A leucine on a surface helix of bacterial 2-hydroxy-3-oxopropionate reductase, the target, marked the binding site, with charged residues to one side and a proline to the other. An 88-residue helical minibinder lay across it and a neighbouring helix. All structures here were modelled, and every binding effect is a prediction, not a measurement.

Target sequence: MAANLAREGFAVQSYDLKGNGSCNSIREAARGAEILITMLPDGDAVRDAVLSALPHLTAGCVVVDMSSSDPVGTRALGVVLESNGISFVDAPVSGAVVGARDATLAIMAGGEKSAFEKVRPVLEALGKSIFHVGPLGAGHAVKALNNYLGAAGTLAGFEALLIAQAFELDPKPMLEAINASTGRNSTTERKIARDILTGAYASGFKLSLMTKDVAIAAALAKDLKLKTPFLSETLRMWREAKKTLAKDADHSEIYKYQENLAKPRSAGARKNPAPSRGAASRRPKKSRRRRRST

Starting binder: MVDEKKFEEYLDKILEYSEEELEKEHEKRLKKYKETRKMVDDIFLIVVGSVAYNKFRGKSKEERKKIAREVRKKTIKFWLENYGLKNI

Structure prediction before any mutation:
């Protein structure tokens, strides 16, 4: 990001905890800033950094949070900033590492229209598609909801593939038919062929990051006191996959978790053989749970 | 919901602080926020401390009281309008 801003002629001061920035402290990076940009792991990190910088910011500064952060906590931070004459814009991004490198990010911005317009030139140096989607926190909300839809659609698409393979369908003609029909989503259109059928598992988006974005959506629903059981189940499955898979797993590797989950229980039956249940048992009672899970 | 007694006690504490004392108070409130992550309850104390840092410079004690009370009133209104808080 900083390289793209410098190429567009912006004067850039930067700080990070690893010492990769041009400044030695948040105070030094914030001094004289017209626009303060945060790109941090979560909303708590954003609040910590912004509140630490606050005594050194001048009225008229605009803070732009380009992290994936919680919408309600963002609005609460906005109260603090507004009380100090400082505007706040939430501007989360989509487009992975390639989009950031090539300045082709999709940016979903929330905040007052005047604050958004003031920072628009900076956002245009970083992204190709800039959306002002509503008041402060709306950008983070839209980003989290988009990734919830992607995460849930991935689970459903991968389950459909598992069923199709067990029924011995050829995935290619099946995906062609589905993608010409109303069941299509980004998973059926891209992920299955690109990552699953090739064995590549190389989307470039981490499983841990997808899980975090679903968790932001779930926390927002909870804060609004909405009952969203499918979102809750989606989050539960992504969290279980995160615990099961490697820490740096690509999000498409959730297929490996789902594949293991789908295996028949009889694969483990030798660990727990029932007395008198030899090979003559033609109907394991457990396989009839499909009948009972009415 | 902001406790009026807690607010008034905090206000009385900081009204005569120097700029350096106000910055240290802000850091203290930030440390407490980092420990609790209770934005609603602690945000009003952080707001007063931060406003004090930026708006109390060169102001009399009476001017500072007016500023702090107006900030609290606006903050309560904002929370009501954005979070549906009742009985503020």
């Amino acid at each position: 990001m900083a390289a793209n801003l410098a190429r567009e002629g912006f004067a850039v001061q930067s700080y990070d905890l690893k010492g990769n920035g041009s400044c030695n402290s948040i105070r030094e990076a914030a001094r004289g800033a017209e626009i303060l940009i945060t790109m941090l792991p979560d909303g708590d990190a954003v609040r910590d950094a912004v509140l630490s910088a606050l005594p050194h910011l001048t009225a008229g500064c605009v803070v732009v949070d380009m992290s994936s952060s919680d919408p309600v906590g963002t609005r609460a931070l906005g109260v603090v900033l507004e009380s100090n004459g400082i505007s706040f814009v939430d501007a989360p991004v989509s487009g992975a590492v390639v989009g950031a490198r090539d300045a082709t990010l999709a940016i979903m911005a929330g905040g007052e229209k005047s604050a958004f317009e003031k920072v628009r030139p900076v956002l245009e140096a970083l992204g190709k598609s800039i959306f002002h989607v509503g008041p402060l926190g709306a950008g983070h909300a839209v980003k989290a909801l988009n990734n919830y839809l992607g995460a849930a659609g991935t689970l459903a698409g991968f389950e459909a593939l598992l069923i199709a393979q067990a029924f011995e369908l050829d995935p290619k003609p099946m995906l062609e038919a589905i993608n010409a029909s109303t069941g299509r989503n980004s998973t059926t259109e891209r992920k299955i062929a690109r990552d699953i059928l090739t064995g590549a598992y190389a989307s470039g988006f981490k499983l841990s990051l997808m899980t975090k974005d679903v968790a932001i959506a779930a926390a927002l629903a909870k804060d609004l006191k909405l009952k969203t059981p499918f979102l809750s189940e989606t989050l539960r499955m992504w969290r279980e996959a995160k615990k099961t898979l490697a820490k740096d797993a690509d999000h498409s590797e959730i297929y490996k978790y789902q594949e293991n989950l789908a295996k028949p229980r009889s694969a483990g039956a030798r660990k727990n053989p029932a007395p008198s249940r030899g090979a003559a048992s033609r109907r394991p009672k457990k396989s009839r749970r499909r009948r009972r899970s009415t | 919901m902001v406790d009026e007694k807690k607010f008034e006690e905090y206000l009385d504490k900081i009204l005569e602080y120097s700029e350096e004392e106000l910055e240290k108070e802000h850091e203290k409130r930030l440390k407490k926020y980092k420990e609790t992550r209770k934005m609603v309850d602690d945000i009003f104390l952080i707001v007063v401390g931060s406003v004090a840092y930026n708006k109390f410079r060169g102001k009399s004690k009476e001017e500072r009281k007016k500023i702090a009370r107006e900030v609290r009133k606006k903050t309560i209104k904002f929370w009501l309008e954005n979070y549906g808080l009742k009985n503020i």

Residues belong to the binder unless marked as the target's.

## Step 1: Y53L

Summary for Y53L: a large predicted improvement. On helix 3, Y53 had rested against target P55, whereas leucine reached target L54, P55 and N84. The binder also shifted, bringing L45 onto target L51 and D42 into a salt bridge with target R47. The gain may have owed more to this reseating than to leucine itself. The variant became the working design.

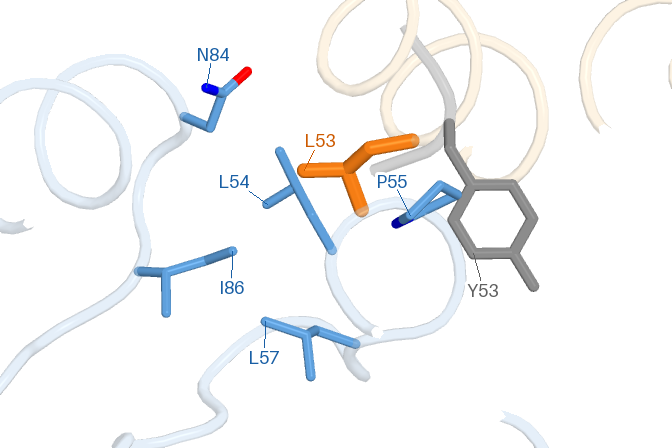
Y53L near target L54, P55 and N84, with the old side chain in gray (laid onto the new pose), the new one in orange and target residues in blue. Throughout, dashed lines are the polar contacts of just the one model drawn; some don't hold up in repeat predictions, and the text doesn't count them.

## Step 2: K34A and L53I

The model said K34A with L53I greatly weakened the interface. K34, on helix 2, had lain against target D48, and L53 against target L54, P55 and N84. The variant could not be placed reliably, so neither the shortened side chain nor the earlier branching of isoleucine could be singled out. Both edits were dropped.

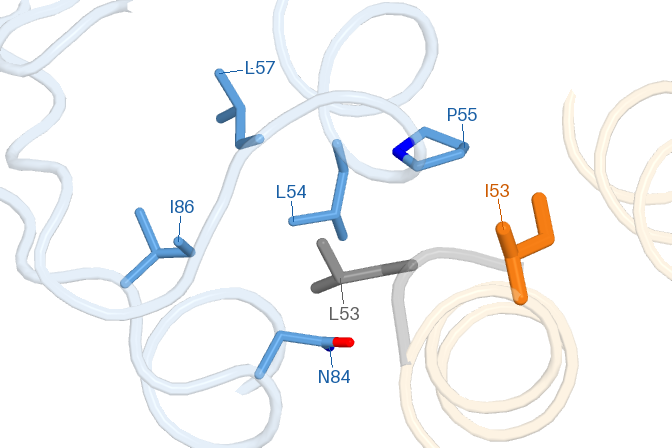
L53I beside target L54, P55 and N84.

## Step 3: A52E

For predicted binding, A52E was strongly detrimental. The small helix 3 alanine had sat against target P55, and glutamate left no trustworthy bound arrangement. A long, charged side chain probably suited this close nonpolar contact poorly. A52 stayed.

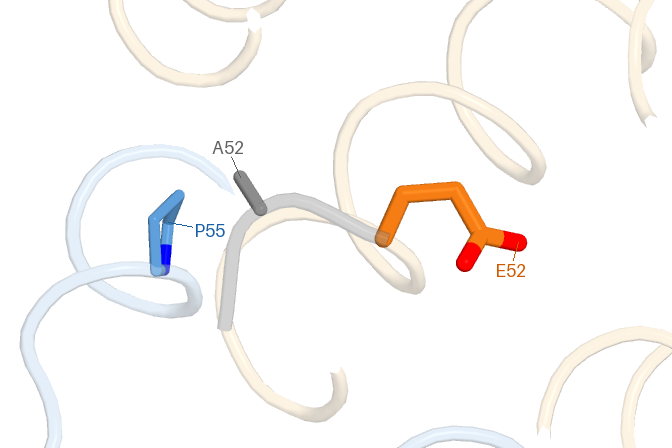
A52E beside target P55, with the variant laid onto the earlier pose.

## Step 4: D42Y and T75S

With D42Y and T75S introduced, the computed verdict was improvement. On helix 3, position 42 exchanged a salt bridge to target R47 for packing against target L51. On helix 4, position 75 only grazed target V79 and V80 before and after. An aromatic ring covering leucine seemed the likelier cause, though neither edit was tested alone. Both entered the working design.

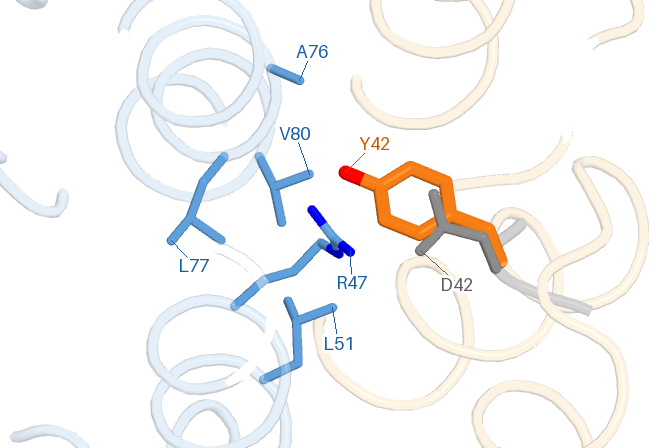
D42Y among target R47, L51 and V80.

## Step 5: Y33N and R57E

Summary for Y33N with R57E: a neutral change in the prediction. On helix 2, position 33 lost its hydrogen bond to target R47. On helix 3, position 57 left target A59 and the backbone of target N84 to lie against target T58. The lost bonds were apparently dispensable or offset by new packing, such as L30 on target L51. Neither edit was kept.

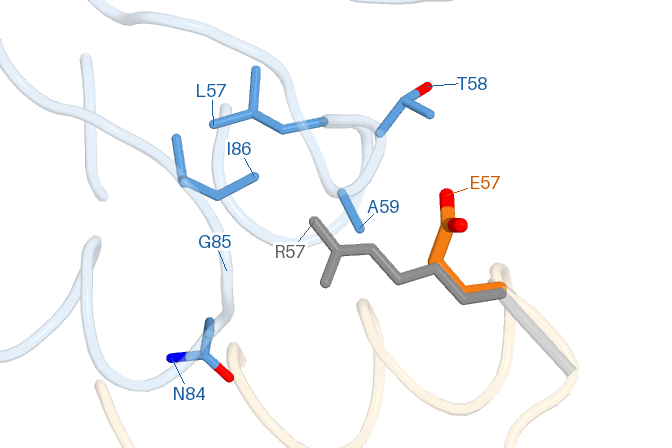
R57E near target T58, A59 and N84.

## Step 6: R37N and Y83H

In the model, R37N with Y83H weakened the interface. Loop residue 37 escaped a like-charge approach to target R47 but gave up its salt bridge to target D48. On helix 4, Y83 had touched target V72 and hydrogen-bonded to the backbone of target G73, while histidine held no lasting contact. Either loss could have mattered, and the pair was discarded.

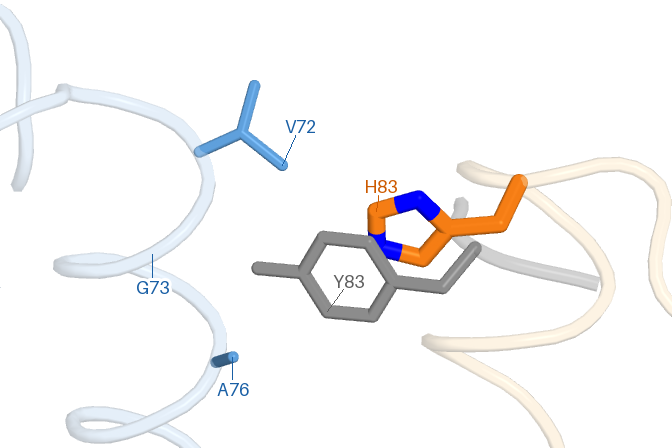
Y83H near target V72, G73 and A76.

## Step 7: Y42H

For modelled binding, Y42H was detrimental. Tyrosine had covered target L51, which the smaller, more polar histidine only brushed. This lone edit suggested that nonpolar coverage there mattered, and Y42 stayed.

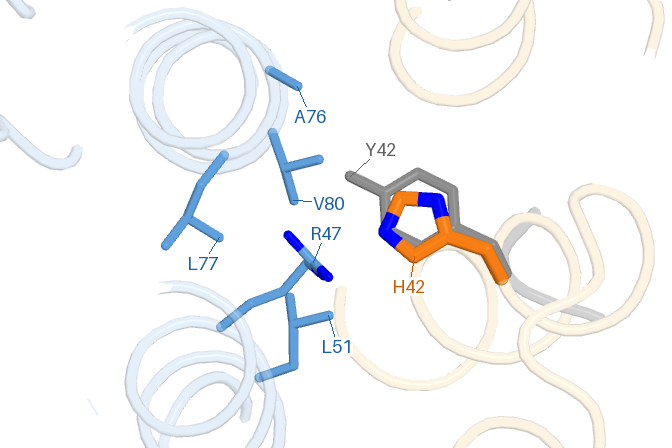
Y42H among target R47, L51 and V80.

## Step 8: K74L and F78V

Once K74L and F78V were made on helix 4, the predicted verdict was severe impairment. L74 settled against target V79, which lysine had hardly reached. F78 had spanned target V72, R75, A76 and V79, but valine retained only target A76, and Y83 lost its bond to target G73. Removing the broad ring was the more plausible cause. Both edits were rejected.

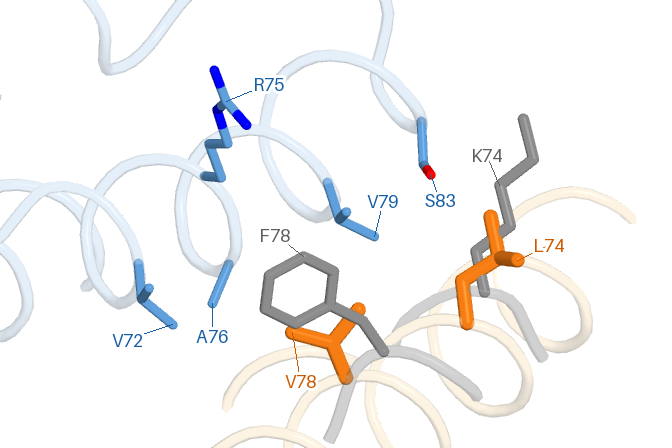
F78V and K74L along target V72, R75, A76, V79 and S83.

## Step 9: Y42I and F78W

Summary for Y42I with F78W: a predicted setback. Isoleucine kept contact with target L51 and added target R47. Tryptophan held target V72, R75 and A76 but lost target V79, which K74 picked up. The bond from Y83 to target G73 vanished again, perhaps because the larger ring disturbed helix 4. The two effects could not be separated, and neither edit was kept.

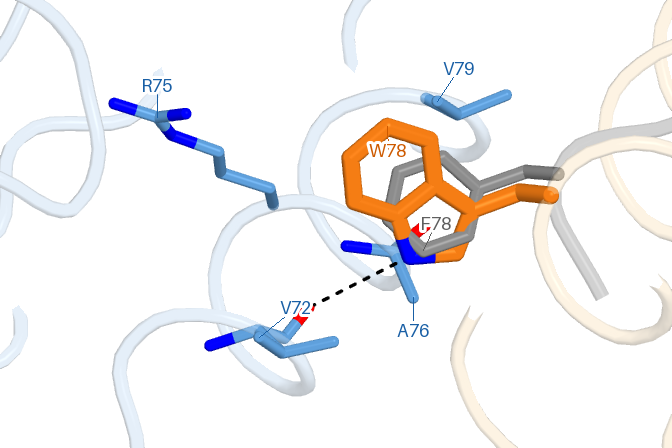
F78W against target V72, R75, A76 and V79.

## Step 10: Y42V and R57V

The model said Y42V with R57V weakened the interface. V42 scarcely reached target L51, while V57 only skimmed target A59 and lacked arginine's bond to the backbone of target N84. Poorer coverage of target L51 echoed step 7, though both edits may have contributed. The working design stood.

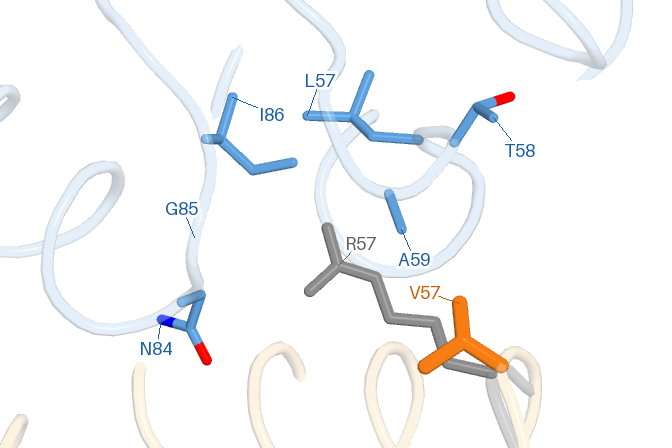
R57V near target T58, A59 and N84.

## Step 11: H26V and S50Y

For predicted binding, H26V with S50Y was highly detrimental. H26, on helix 2, had hydrogen-bonded to the backbone of target L51 and touched target S52 and P55. S50, on helix 3, had bonded to target N84. No dependable pose emerged. Valine's side chain cannot hydrogen-bond, and tyrosine may have been too bulky, but the cause remained open. Both were dropped.

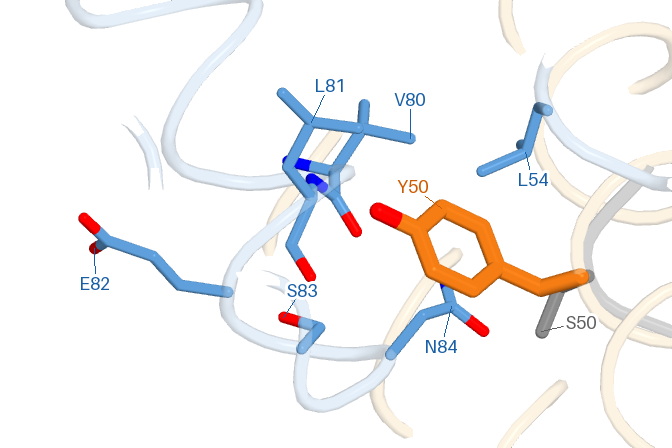
S50Y near target L54, V80 and N84, with the variant laid onto the earlier pose.

## Step 12: L45R and F78L

With L45R and F78L in place, the computed verdict was severe impairment. On helix 3, L45 had touched target L51, whereas arginine found no stable partner. L78 met target V79 and E82, abandoning target V72, R75 and A76. The binder moved, taking I46 off target L51 and breaking the bond from S50 to target N84. Disturbing both nonpolar patches probably unseated it, and the variant was discarded.

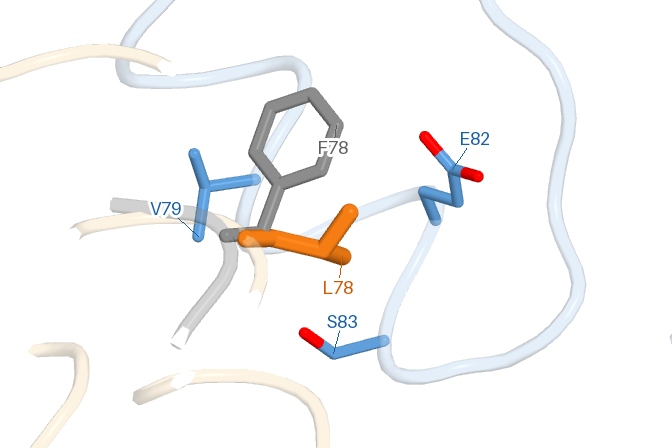
F78L near target V79, E82 and S83, with the old binder laid onto the new pose.

## Step 13: I88F

Summary for I88F: a neutral predicted change. The terminal isoleucine had hydrogen-bonded through its backbone to target R47, and phenylalanine made no persistent contact. The chain end apparently contributed little. I88 was retained.

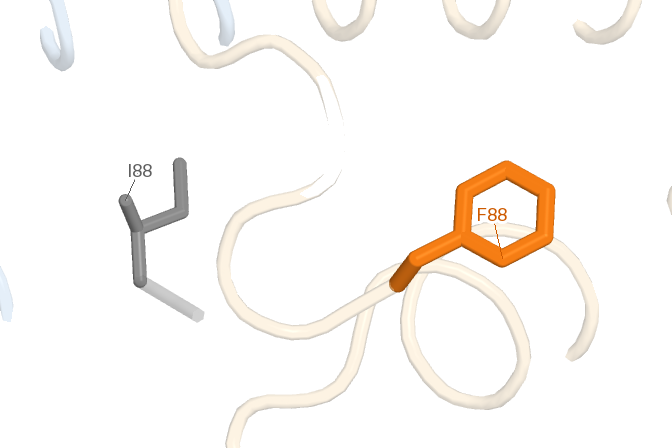
I88F with the old binder laid onto the new pose and no target residue close enough to draw.

## Step 14: K74R

According to the model, K74R left the interface about as strong. Lysine had only grazed target V79 and S83. Arginine lay against target V79, formed a salt bridge with target E82 and hydrogen-bonded to target S83. These added contacts did not explain the flat result, and the edit was not carried forward.

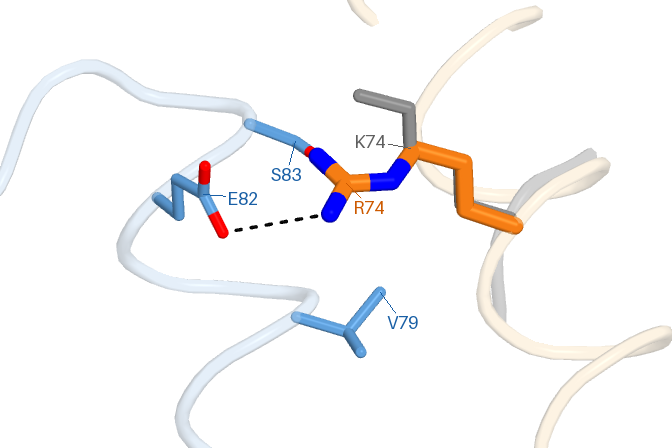
K74R beside target V79, E82 and S83.

## Step 15: R57K

For computed binding, R57K was neutral. Lysine traded the backbone bond to target N84 for one to target L57, and contact with target A59 for target T58. This loop region seemed to accept alternative arrangements, as in step 5. R57 stayed.

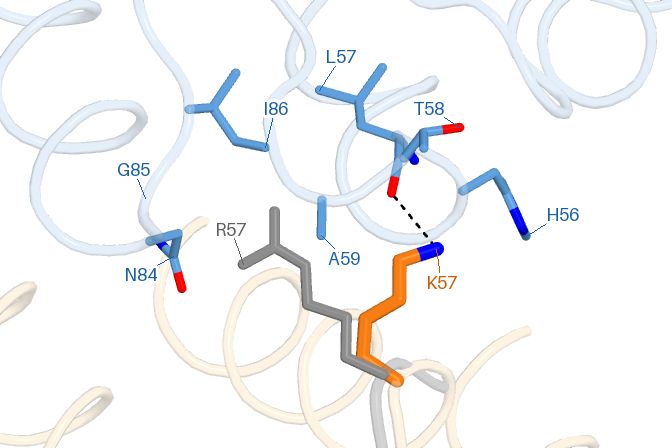
R57K near target L57, T58, A59 and N84.

## Step 16: L53Y

When L53Y was introduced, the predicted verdict was essentially no change. Tyrosine kept leucine's contacts and added target L57 and I86, while R57 lost its bond to target N84. Reversing step 1 in this later background thus cost little, suggesting that the binder's seating mattered more than the choice between these side chains. L53 was retained.

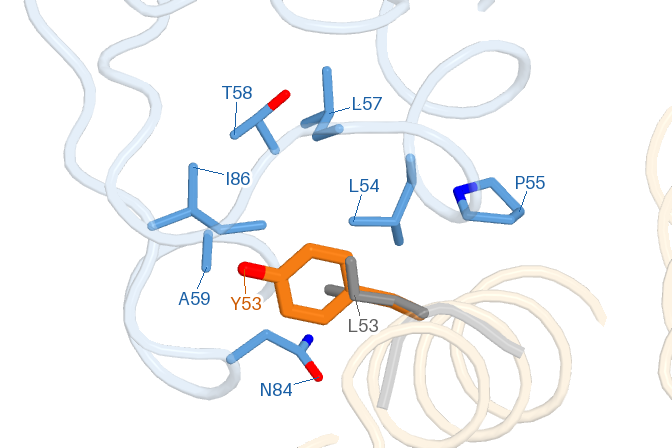
L53Y among target L54, P55, L57, N84 and I86.

## Step 17: V71D and Y83K

Summary for V71D with Y83K: a large predicted setback. On helix 4, position 71 replaced packing against target S83 with hydrogen bonds to target S83 and N84, while S50 lost its own bond to target N84. K83 kept neither of tyrosine's contacts with target V72 and G73. Losing Y83 recalled step 6, and aspartate may also have competed with S50. Both edits were rejected.

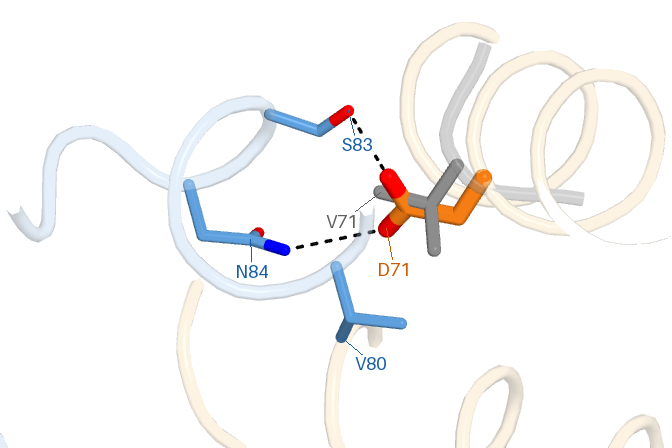
V71D near target V80, S83 and N84.

## The resulting design

The best design came from step 4, carried Y53L, D42Y and T75S, and was predicted to bind far better than the start, with a confidently modelled interface.

Final binder: MVDEKKFEEYLDKILEYSEEELEKEHEKRLKKYKETRKMVDYIFLIVVGSVALNKFRGKSKEERKKIAREVRKKSIKFWLENYGLKNI

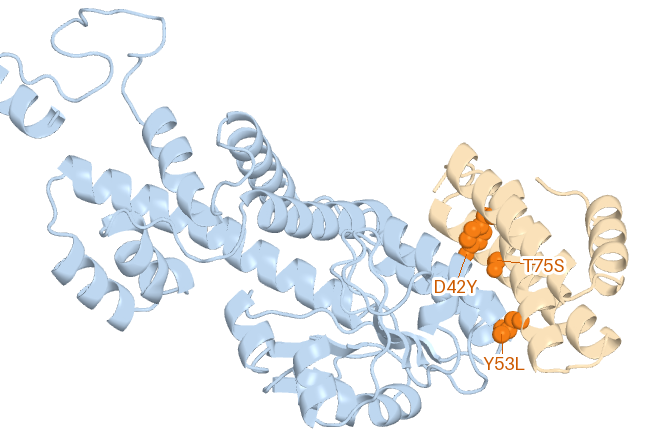
The final complex, with the target pale blue, the binder pale orange and side chains that differ from the start as orange spheres.

## What the target wanted

The predictions favored nonpolar coverage of three areas. Target L51 took Y42, L45 and I46, with tyrosine preferred to histidine at 42. Target L54 and P55 suited leucine or, in the later design, tyrosine at 53, beside a small A52. The target helix from V72 to V79 suited phenylalanine at 78, supported by Y83.

Hydrogen bonds from H26, S50 and Y83, and contacts from K34 and R37 to target D48, also looked worth preserving, although these positions, like 45 and 78, were only edited in pairs. Positions 33, 57, 74 and 88 tolerated some changes without benefit. The predictions argued against glutamate beside target P55 and, less directly, against charge at 45, 71 or 83, bulk at 50, and smaller side chains in place of the rings at 42, 78 and 83.